Side-chain replacements in an antibody Fv modelled against a MafI family immunity protein

The target was a MafI family immunity protein from Comamonadaceae, or possibly one domain of it: MTQEEELRQLANAFFRKLDKFHIDAIKEYVDHGESTLALEMLCDFLGDHGVVLSTFEYQEITRLGVLLDLDINDARLTYLQTLMTNH

The starting Fv, numbered sequentially along each chain, was: VH: QVQLQQSGPGLVKPSQTLSLTCGISGDSVSSSSSRWNWLRQSPSRGLEWLGRTYYKDSWQNDYAVSMKSRITINPDTSRNQFSLQLNSVTPEDTAVYYCARAGRSTGGGRRYGLDVWGRGTLVTVSS VL: QSVLTQPPSASGTPGQRVTISCSGSSSNIGGFPVNWYQQVPGKPPKLLIYYTNNRASGVSDRFSGSKSGTSASLAISGLQSEDEADYYCEARDSSVKGQVFGGGTKLTVL

Modelled complex:
Amino acid sequence: MTQEEELRQLANAFFRKLDKFHIDAIKEYVDHGESTLALEMLCDFLGDHGVVLSTFEYQEITRLGVLLDLDINDARLTYLQTLMTNH
Amino acid sequence: QVQLQQSGPGLVKPSQTLSLTCGISGDSVSSSSSRWNWLRQSPSRGLEWLGRTYYKDSWQNDYAVSMKSRITINPDTSRNQFSLQLNSVTPEDTAVYYCARAGRSTGGGRRYGLDVWGRGTLVTVSS
Amino acid sequence: QSVLTQPPSASGTPGQRVTISCSGSSSNIGGFPVNWYQQVPGKPPKLLIYYTNNRASGVSDRFSGSKSGTSASLAISGLQSEDEADYYCEARDSSVKGQVFGGGTKLTVL
């Protein structure tokens, strides 16, 4: 599965946590050669809406971030880590 | 420092093809971090994005839906440039045409907007 | 007709703060980052703000950008005579499948 396909699937997995329009905007950039930008947008939407993340969701975001050469010390990723369930 | 140099004729007859070239210095047309755009500006239509070319695993093109049937943007790696061809022009295609780069910060950071622009070329479509 | 709506003009006196609005829809500003450009007569546009609120290299911290919902705003503080120019907002639009621009705002410094 390509990184584009994986990122589309990850975006779709948030259908209960983000508005459809936000998910569609992320997929628009994936489909037009801007997957790193699309992942940055996903992180911003999750952070802005205070979305509670499962461990799996956070791990998938960071895994794809590394594959897309996103800075792993990016403040957005650090902030998203604080949104994970405390259990 | 990235710079863009535009060239091409400023007068084109209706029904003919408008052709412009944008030379690149300080970057490569095949850079995977850069996107190479054509735009135009006229009093009646304002700023319009026409399309782009870029390299990601292979050469890719994205064209504005309104232009898709008439536009071609081609890279030329040997001359480090990219071109615009717009077929079947009418007087409504009279505008200042710009080439522009959308870059990305080092380390896969945020994509810039159109951060480097050519000086513009006025193209008049008239008999 | 521009897809993004800007006021055709704005004005202020030196030292004032001016804001320029950019109104869009869910197909553009609602989901996509906004860029801002300054254009001095006779010159190409110059990038001021990218990804909604980041200043381009060499741009004064007097310029700032923001967005809320389907609208974006460019703020210019400490207005100076050299700020007199046309200002354009830009974002991707999913219906057009490309970049769209505002109609531009001519800023006059009185």

All structures and binding effects described here were computed, and none was measured.

Against the starting design, the variant combining heavy arginine 52 to serine with light serine 26 to lysine lost heavily on predicted affinity. Heavy Arg52, in CDR-H2, had formed a salt bridge with target Glu34 and a hydrogen bond to the His32 backbone, while light Ser26 had rested against target Phe21. The variant could not be placed reliably. Serine lacks arginine's reach and charge, a plausible cause, although the lysine may have contributed.

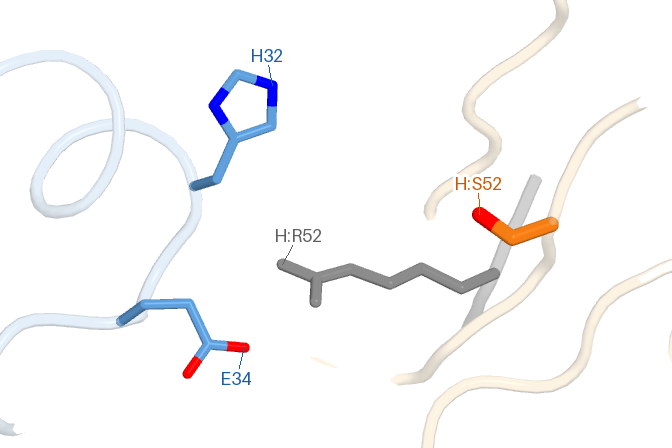
Heavy arginine 52 to serine near target His32 and Glu34, with the old side chain gray, the new one orange and target residues blue. In every panel, a dashed line is a polar contact in that particular model; only those that persist from model to model count as bonds in the text.

The heavy glycine 109 to leucine form was predicted to perform far worse than the incumbent, still the starting design. This CDR-H3 glycine had only grazed target Glu40, and the variant's binding position was uncertain. Leucine may have crowded the site or restricted a backbone shape that glycine permits.

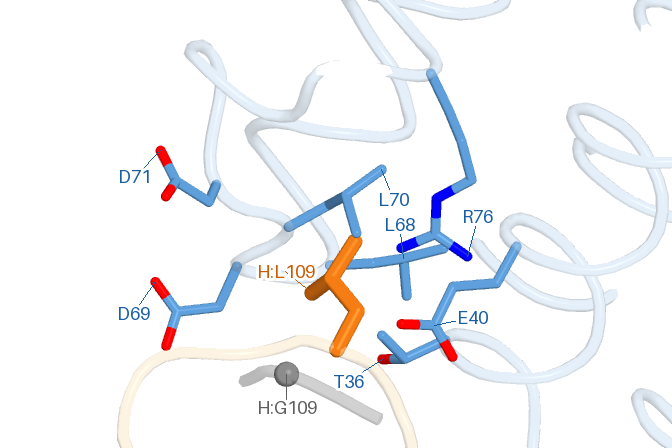
Heavy glycine 109 to leucine, overlaid on the earlier design's pose, near target Thr36, Glu40 and Arg76.

Replacing heavy glutamine 60 to arginine together with light arginine 92 to tyrosine greatly raised predicted affinity. Heavy Gln60, in CDR-H2, had made no lasting contact, whereas arginine formed a salt bridge with target Glu4. In CDR-L3, Tyr92 exchanged the old salt bridge to target Glu28 for a hydrogen bond and kept the packing against Glu28, Tyr29 and His32. Heavy Arg52 and Asp62 also settled against target His32, and light Ser94 against Glu28. The added charge pair and an aromatic ring on this helical face could each have helped, but their effects were not separated. This variant became the incumbent.

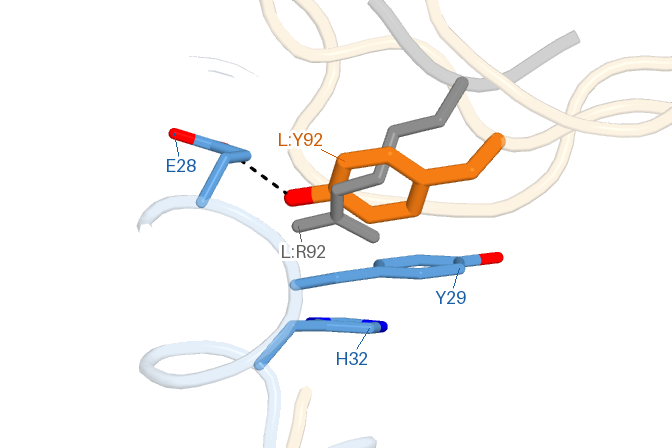
Light arginine 92 to tyrosine beside target Glu28, Tyr29 and His32.

Heavy tyrosine 54 to asparagine with light phenylalanine 32 to asparagine was strongly unfavorable for predicted binding. Heavy Tyr54 had only brushed target His32 and Gly33, but light Phe32, in CDR-L1, had covered Ala25, Glu28, Tyr29 and Met41. No dependable complex emerged. A small polar amide would cover that largely nonpolar patch poorly, making the light replacement the likelier cause.

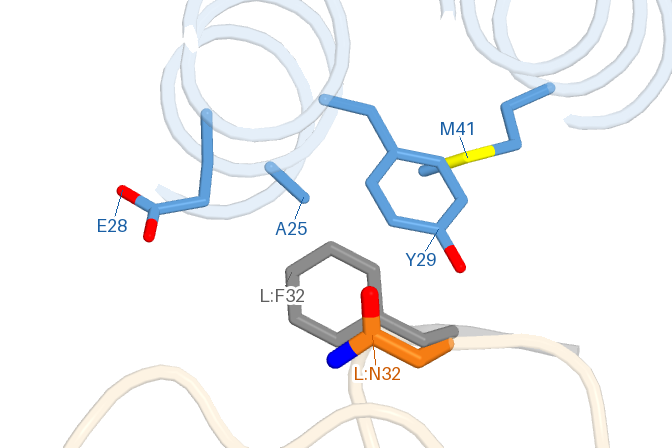
Light phenylalanine 32 to asparagine, overlaid on the earlier design's pose, with target Ala25, Glu28, Tyr29 and Met41.

For heavy arginine 52 to asparagine with light tyrosine 51 to asparagine, modelled binding deteriorated sharply relative to the incumbent. Heavy Arg52 had engaged target His32 and Glu34. Light Tyr51, in CDR-L2, had lain against target Leu37, Glu40 and Asp44, hydrogen bonding to Asp44 and the Met41 backbone. The variant's placement was unresolved. Asparagine can form hydrogen bonds but supplies neither the charge nor the ring, and either loss could have mattered.

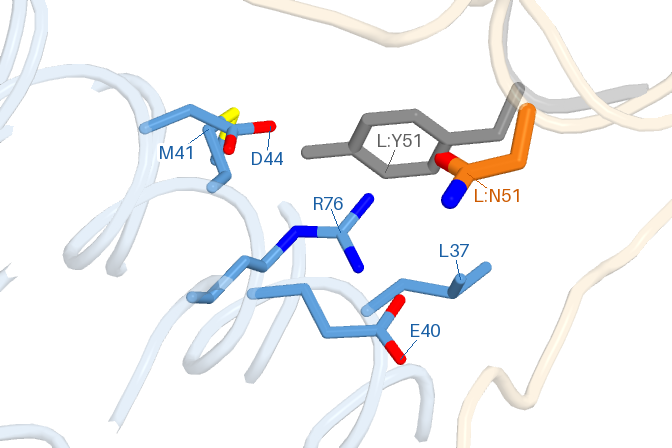
Light tyrosine 51 to asparagine near target Leu37, Glu40, Met41 and Asp44.

Against the incumbent, the heavy arginine 35 to tyrosine variant lost by a wide margin on predicted affinity. Tyrosine preserved this CDR-H1 position's hydrogen bond to the target Gly33 backbone, but merely packed against Glu34 where arginine had formed a salt bridge. Heavy Lys56 also lost its salt bridge to target Glu4. This suggested that hydrogen bonding and bulk could not substitute for positive charge at the acidic target loop.

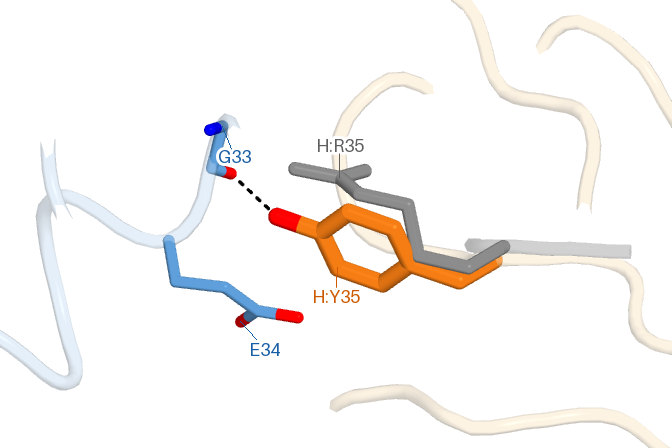
Heavy arginine 35 to tyrosine beside target Gly33 and Glu34.

The heavy arginine 110 to phenylalanine form was expected to perform much worse than the incumbent. This CDR-H3 arginine had made only glancing contact with target Thr36 and Glu40, yet the variant found no well-defined position. The contacts did not explain so large an effect, though removing positive charge near an acidic surface may have played a part.

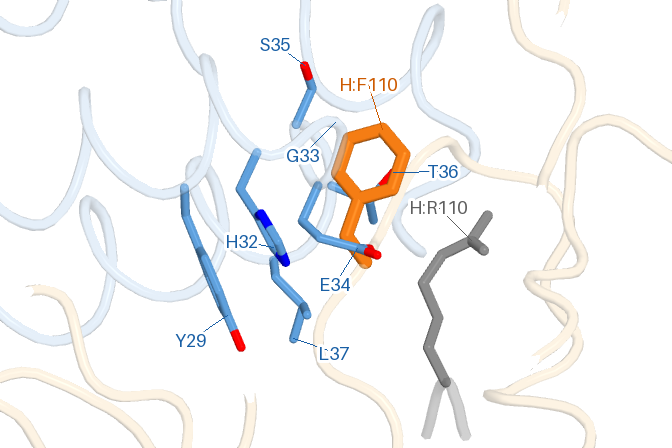
Heavy arginine 110 to phenylalanine, overlaid on the earlier design's pose, with target Tyr29 and His32 through Leu37.

Heavy tyrosine 112 to glutamine with light tyrosine 92 to threonine greatly lowered predicted affinity. Heavy Tyr112, in CDR-H3, had lacked a consistent target contact, while light Tyr92 had spanned target Glu28, Tyr29 and His32. The variant could not be positioned with confidence. Threonine retains a hydroxyl but was probably too short to cover those residues, although a structural role for heavy Tyr112 could not be excluded.

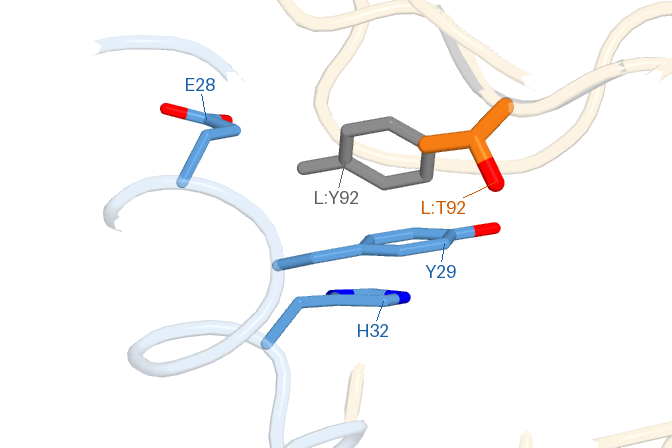
Light tyrosine 92 to threonine, overlaid on the earlier design's pose, with target Glu28, Tyr29 and His32.

Heavy arginine 35 to leucine with light glutamine 99 to valine was highly unfavorable for computed binding, and the resulting complex was ill defined. Light Gln99, in CDR-L3, had only skimmed target Tyr29 and His32. Leucine could reproduce neither heavy Arg35's bond to the target Gly33 backbone nor its salt bridge to Glu34. This fitted a need for charge there, though the valine's share was unknown.

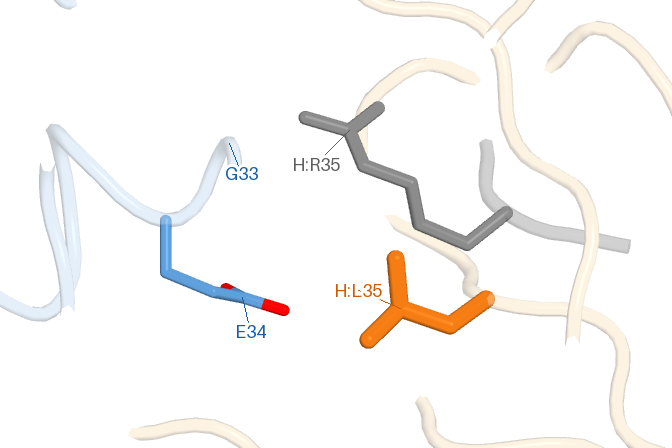
Heavy arginine 35 to leucine beside target Gly33 and Glu34.

With light serine 94 to arginine, predicted binding persisted essentially unchanged. Both residues packed against target Glu28, and the arginine formed no salt bridge. Placing a positive charge near an acid was evidently not sufficient, and the incumbent kept its serine.

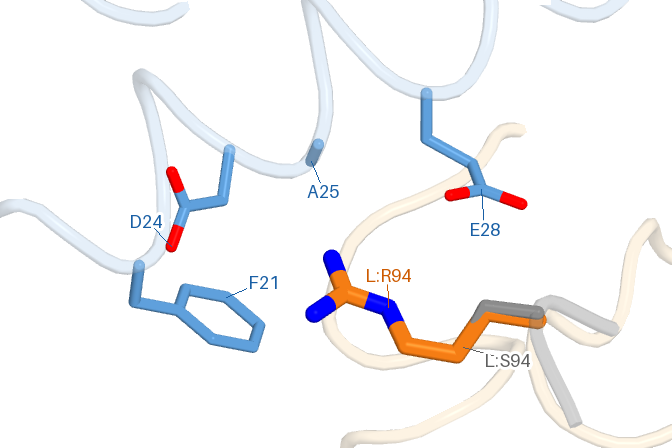
Light serine 94 to arginine near target Phe21, Asp24, Ala25 and Glu28.

Against the incumbent, the light proline 33 to isoleucine variant won on predicted affinity. The CDR-L1 proline had made marginal contact with target Tyr29 and Met41. Isoleucine packed against target Leu37, and its backbone hydrogen bonded to Tyr29, although neighboring light Phe32 lost contact with Met41. Unlike proline, isoleucine has a backbone NH to donate, and its moderately sized hydrophobic side chain probably suited the leucine. This replacement was carried forward in the new incumbent.

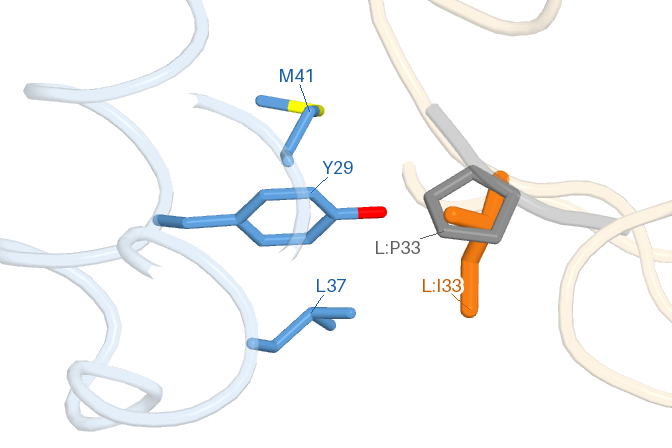
Light proline 33 to isoleucine with target Tyr29, Leu37 and Met41.

The form carrying heavy serine 30 to asparagine and light glycine 31 to serine was predicted to perform far worse than the incumbent. Heavy position 30, in CDR-H1, had no stable contact before or after, and light position 31, in CDR-L1, stayed at the fringe of target Phe21, Ala25, Met41 and Phe45. Elsewhere, heavy Arg52 and Lys56 lost hydrogen bonds to target His32 and Ser35, respectively, and light Tyr92 stopped packing against Tyr29. The local contacts offered no explanation, but a change in loop shape could have shifted the interface.

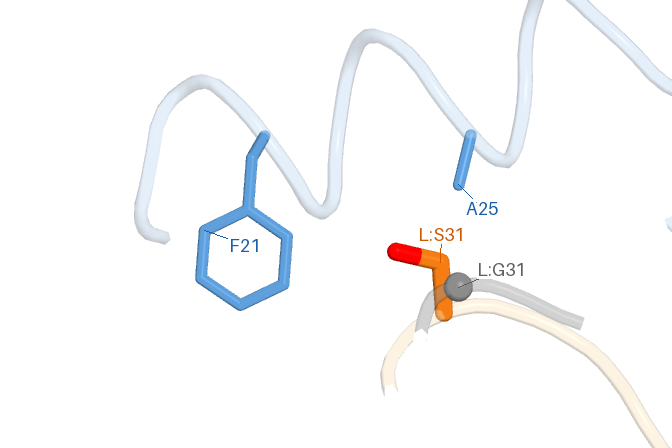
Light glycine 31 to serine near target Phe21 and Ala25.

Light isoleucine 33 to tryptophan with light tyrosine 92 to lysine sharply lowered predicted affinity. Light Ile33 had engaged target Tyr29 and Leu37, and light Tyr92 the face around Glu28, but the variant had no trustworthy binding position. Tryptophan may have been too bulky, and lysine, despite a charge complementary to Glu28, lacked tyrosine's flat packing surface.

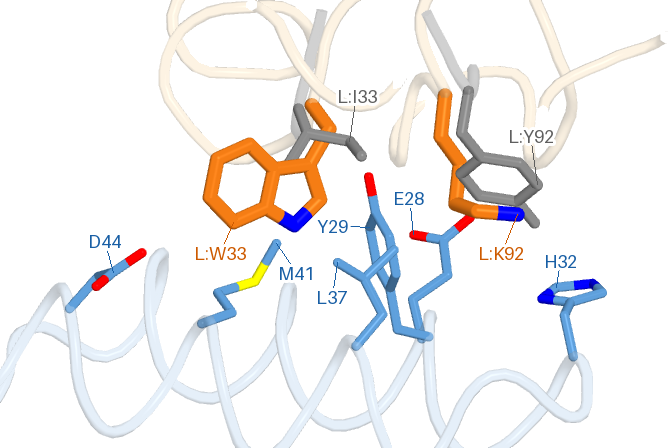
Light isoleucine 33 to tryptophan and tyrosine 92 to lysine, with target Glu28, Tyr29, His32, Leu37, Met41 and Asp44.

Light phenylalanine 32 to valine with light serine 94 to alanine was very unfavorable for predicted binding. The phenylalanine had lain across target Ala25, Glu28 and Tyr29, the serine against Glu28, and the variant's orientation remained uncertain. Since position 94 had tolerated arginine, the missing ring was the stronger suspect, suggesting that a small hydrophobic residue was not enough.

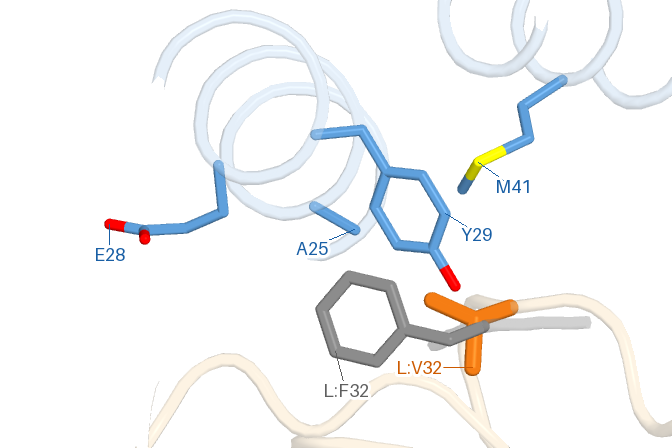
Light phenylalanine 32 to valine with target Ala25, Glu28, Tyr29 and Met41.

For heavy arginine 35 to alanine, computed binding deteriorated greatly. Alanine lost the links to target Gly33 and Glu34, heavy Arg52 loosened its hold on His32, and light Tyr92 ceased packing against Tyr29. New contacts from heavy Tyr54 to the target His32 backbone and from heavy Arg110 to Thr36 did not compensate. As with tyrosine and leucine, the absent salt bridge was a likely cause.

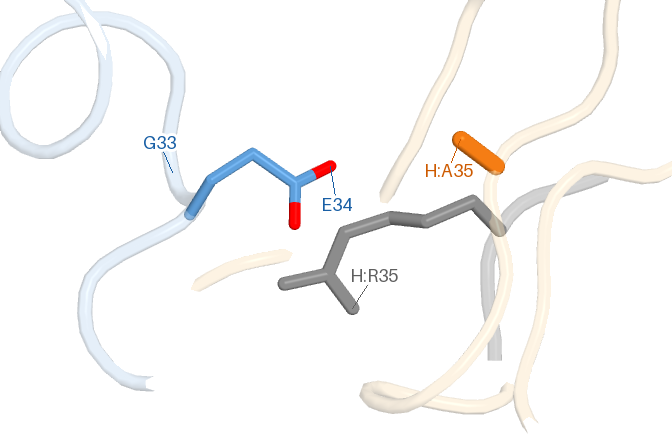
Heavy arginine 35 to alanine beside target Gly33 and Glu34.

Against the incumbent, the variant pairing light phenylalanine 32 to arginine with light serine 94 to tyrosine lost heavily on predicted affinity. No reliable complex was obtained to show what succeeded the phenylalanine's contacts with target Ala25, Glu28 and Tyr29, or the serine's with Glu28. Arginine, like asparagine and valine, may have been a poor substitute for the ring, although each had been accompanied by another replacement.

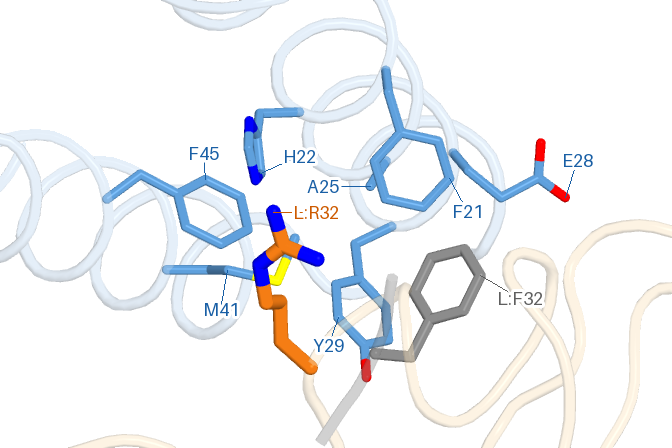
Light phenylalanine 32 to arginine, overlaid on the earlier design's pose, near target Phe21, Ala25, Glu28, Tyr29 and Met41.

The best design overall carried heavy glutamine 60 to arginine, light arginine 92 to tyrosine and light proline 33 to isoleucine. It had a confidently modelled interface and was predicted to bind far better than the start. Its sequence was: VH: QVQLQQSGPGLVKPSQTLSLTCGISGDSVSSSSSRWNWLRQSPSRGLEWLGRTYYKDSWRNDYAVSMKSRITINPDTSRNQFSLQLNSVTPEDTAVYYCARAGRSTGGGRRYGLDVWGRGTLVTVSS VL: QSVLTQPPSASGTPGQRVTISCSGSSSNIGGFIVNWYQQVPGKPPKLLIYYTNNRASGVSDRFSGSKSGTSASLAISGLQSEDEADYYCEAYDSSVKGQVFGGGTKLTVL

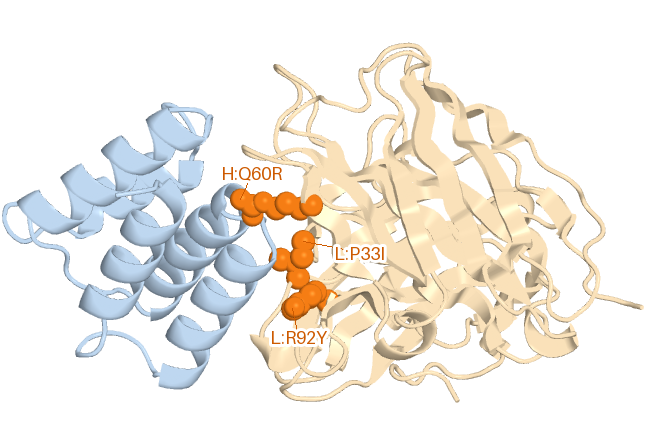
The final complex, with the target pale blue, the binder pale orange and side chains differing from the start as orange spheres.

The predictions favored long, positively charged heavy-chain residues facing the target's acids: Arg35 and Arg52 at Glu34, Lys56 and Arg60 at Glu4, and Arg110, which reached Asp44 in the final model despite lying near target Arg76. Single replacements supported heavy Arg35 and Arg110 most directly. On the light chain, they favored aromatic residues against the target's helices, with Phe32 and Tyr92 along the stretch from Ala25 to His32, and Tyr51 at Leu37, Glu40 and Asp44, where heavy Tyr112 also met the first two. Light position 33 benefited from a medium-sized hydrophobic residue beside target Leu37 with a backbone able to bond to Tyr29, while extra charge at light 94 brought no gain. The predictions argued against neutralizing the heavy-chain arginines, giving up the light-chain rings, or enlarging heavy Gly109 and possibly light Gly31, even though those glycines made little contact.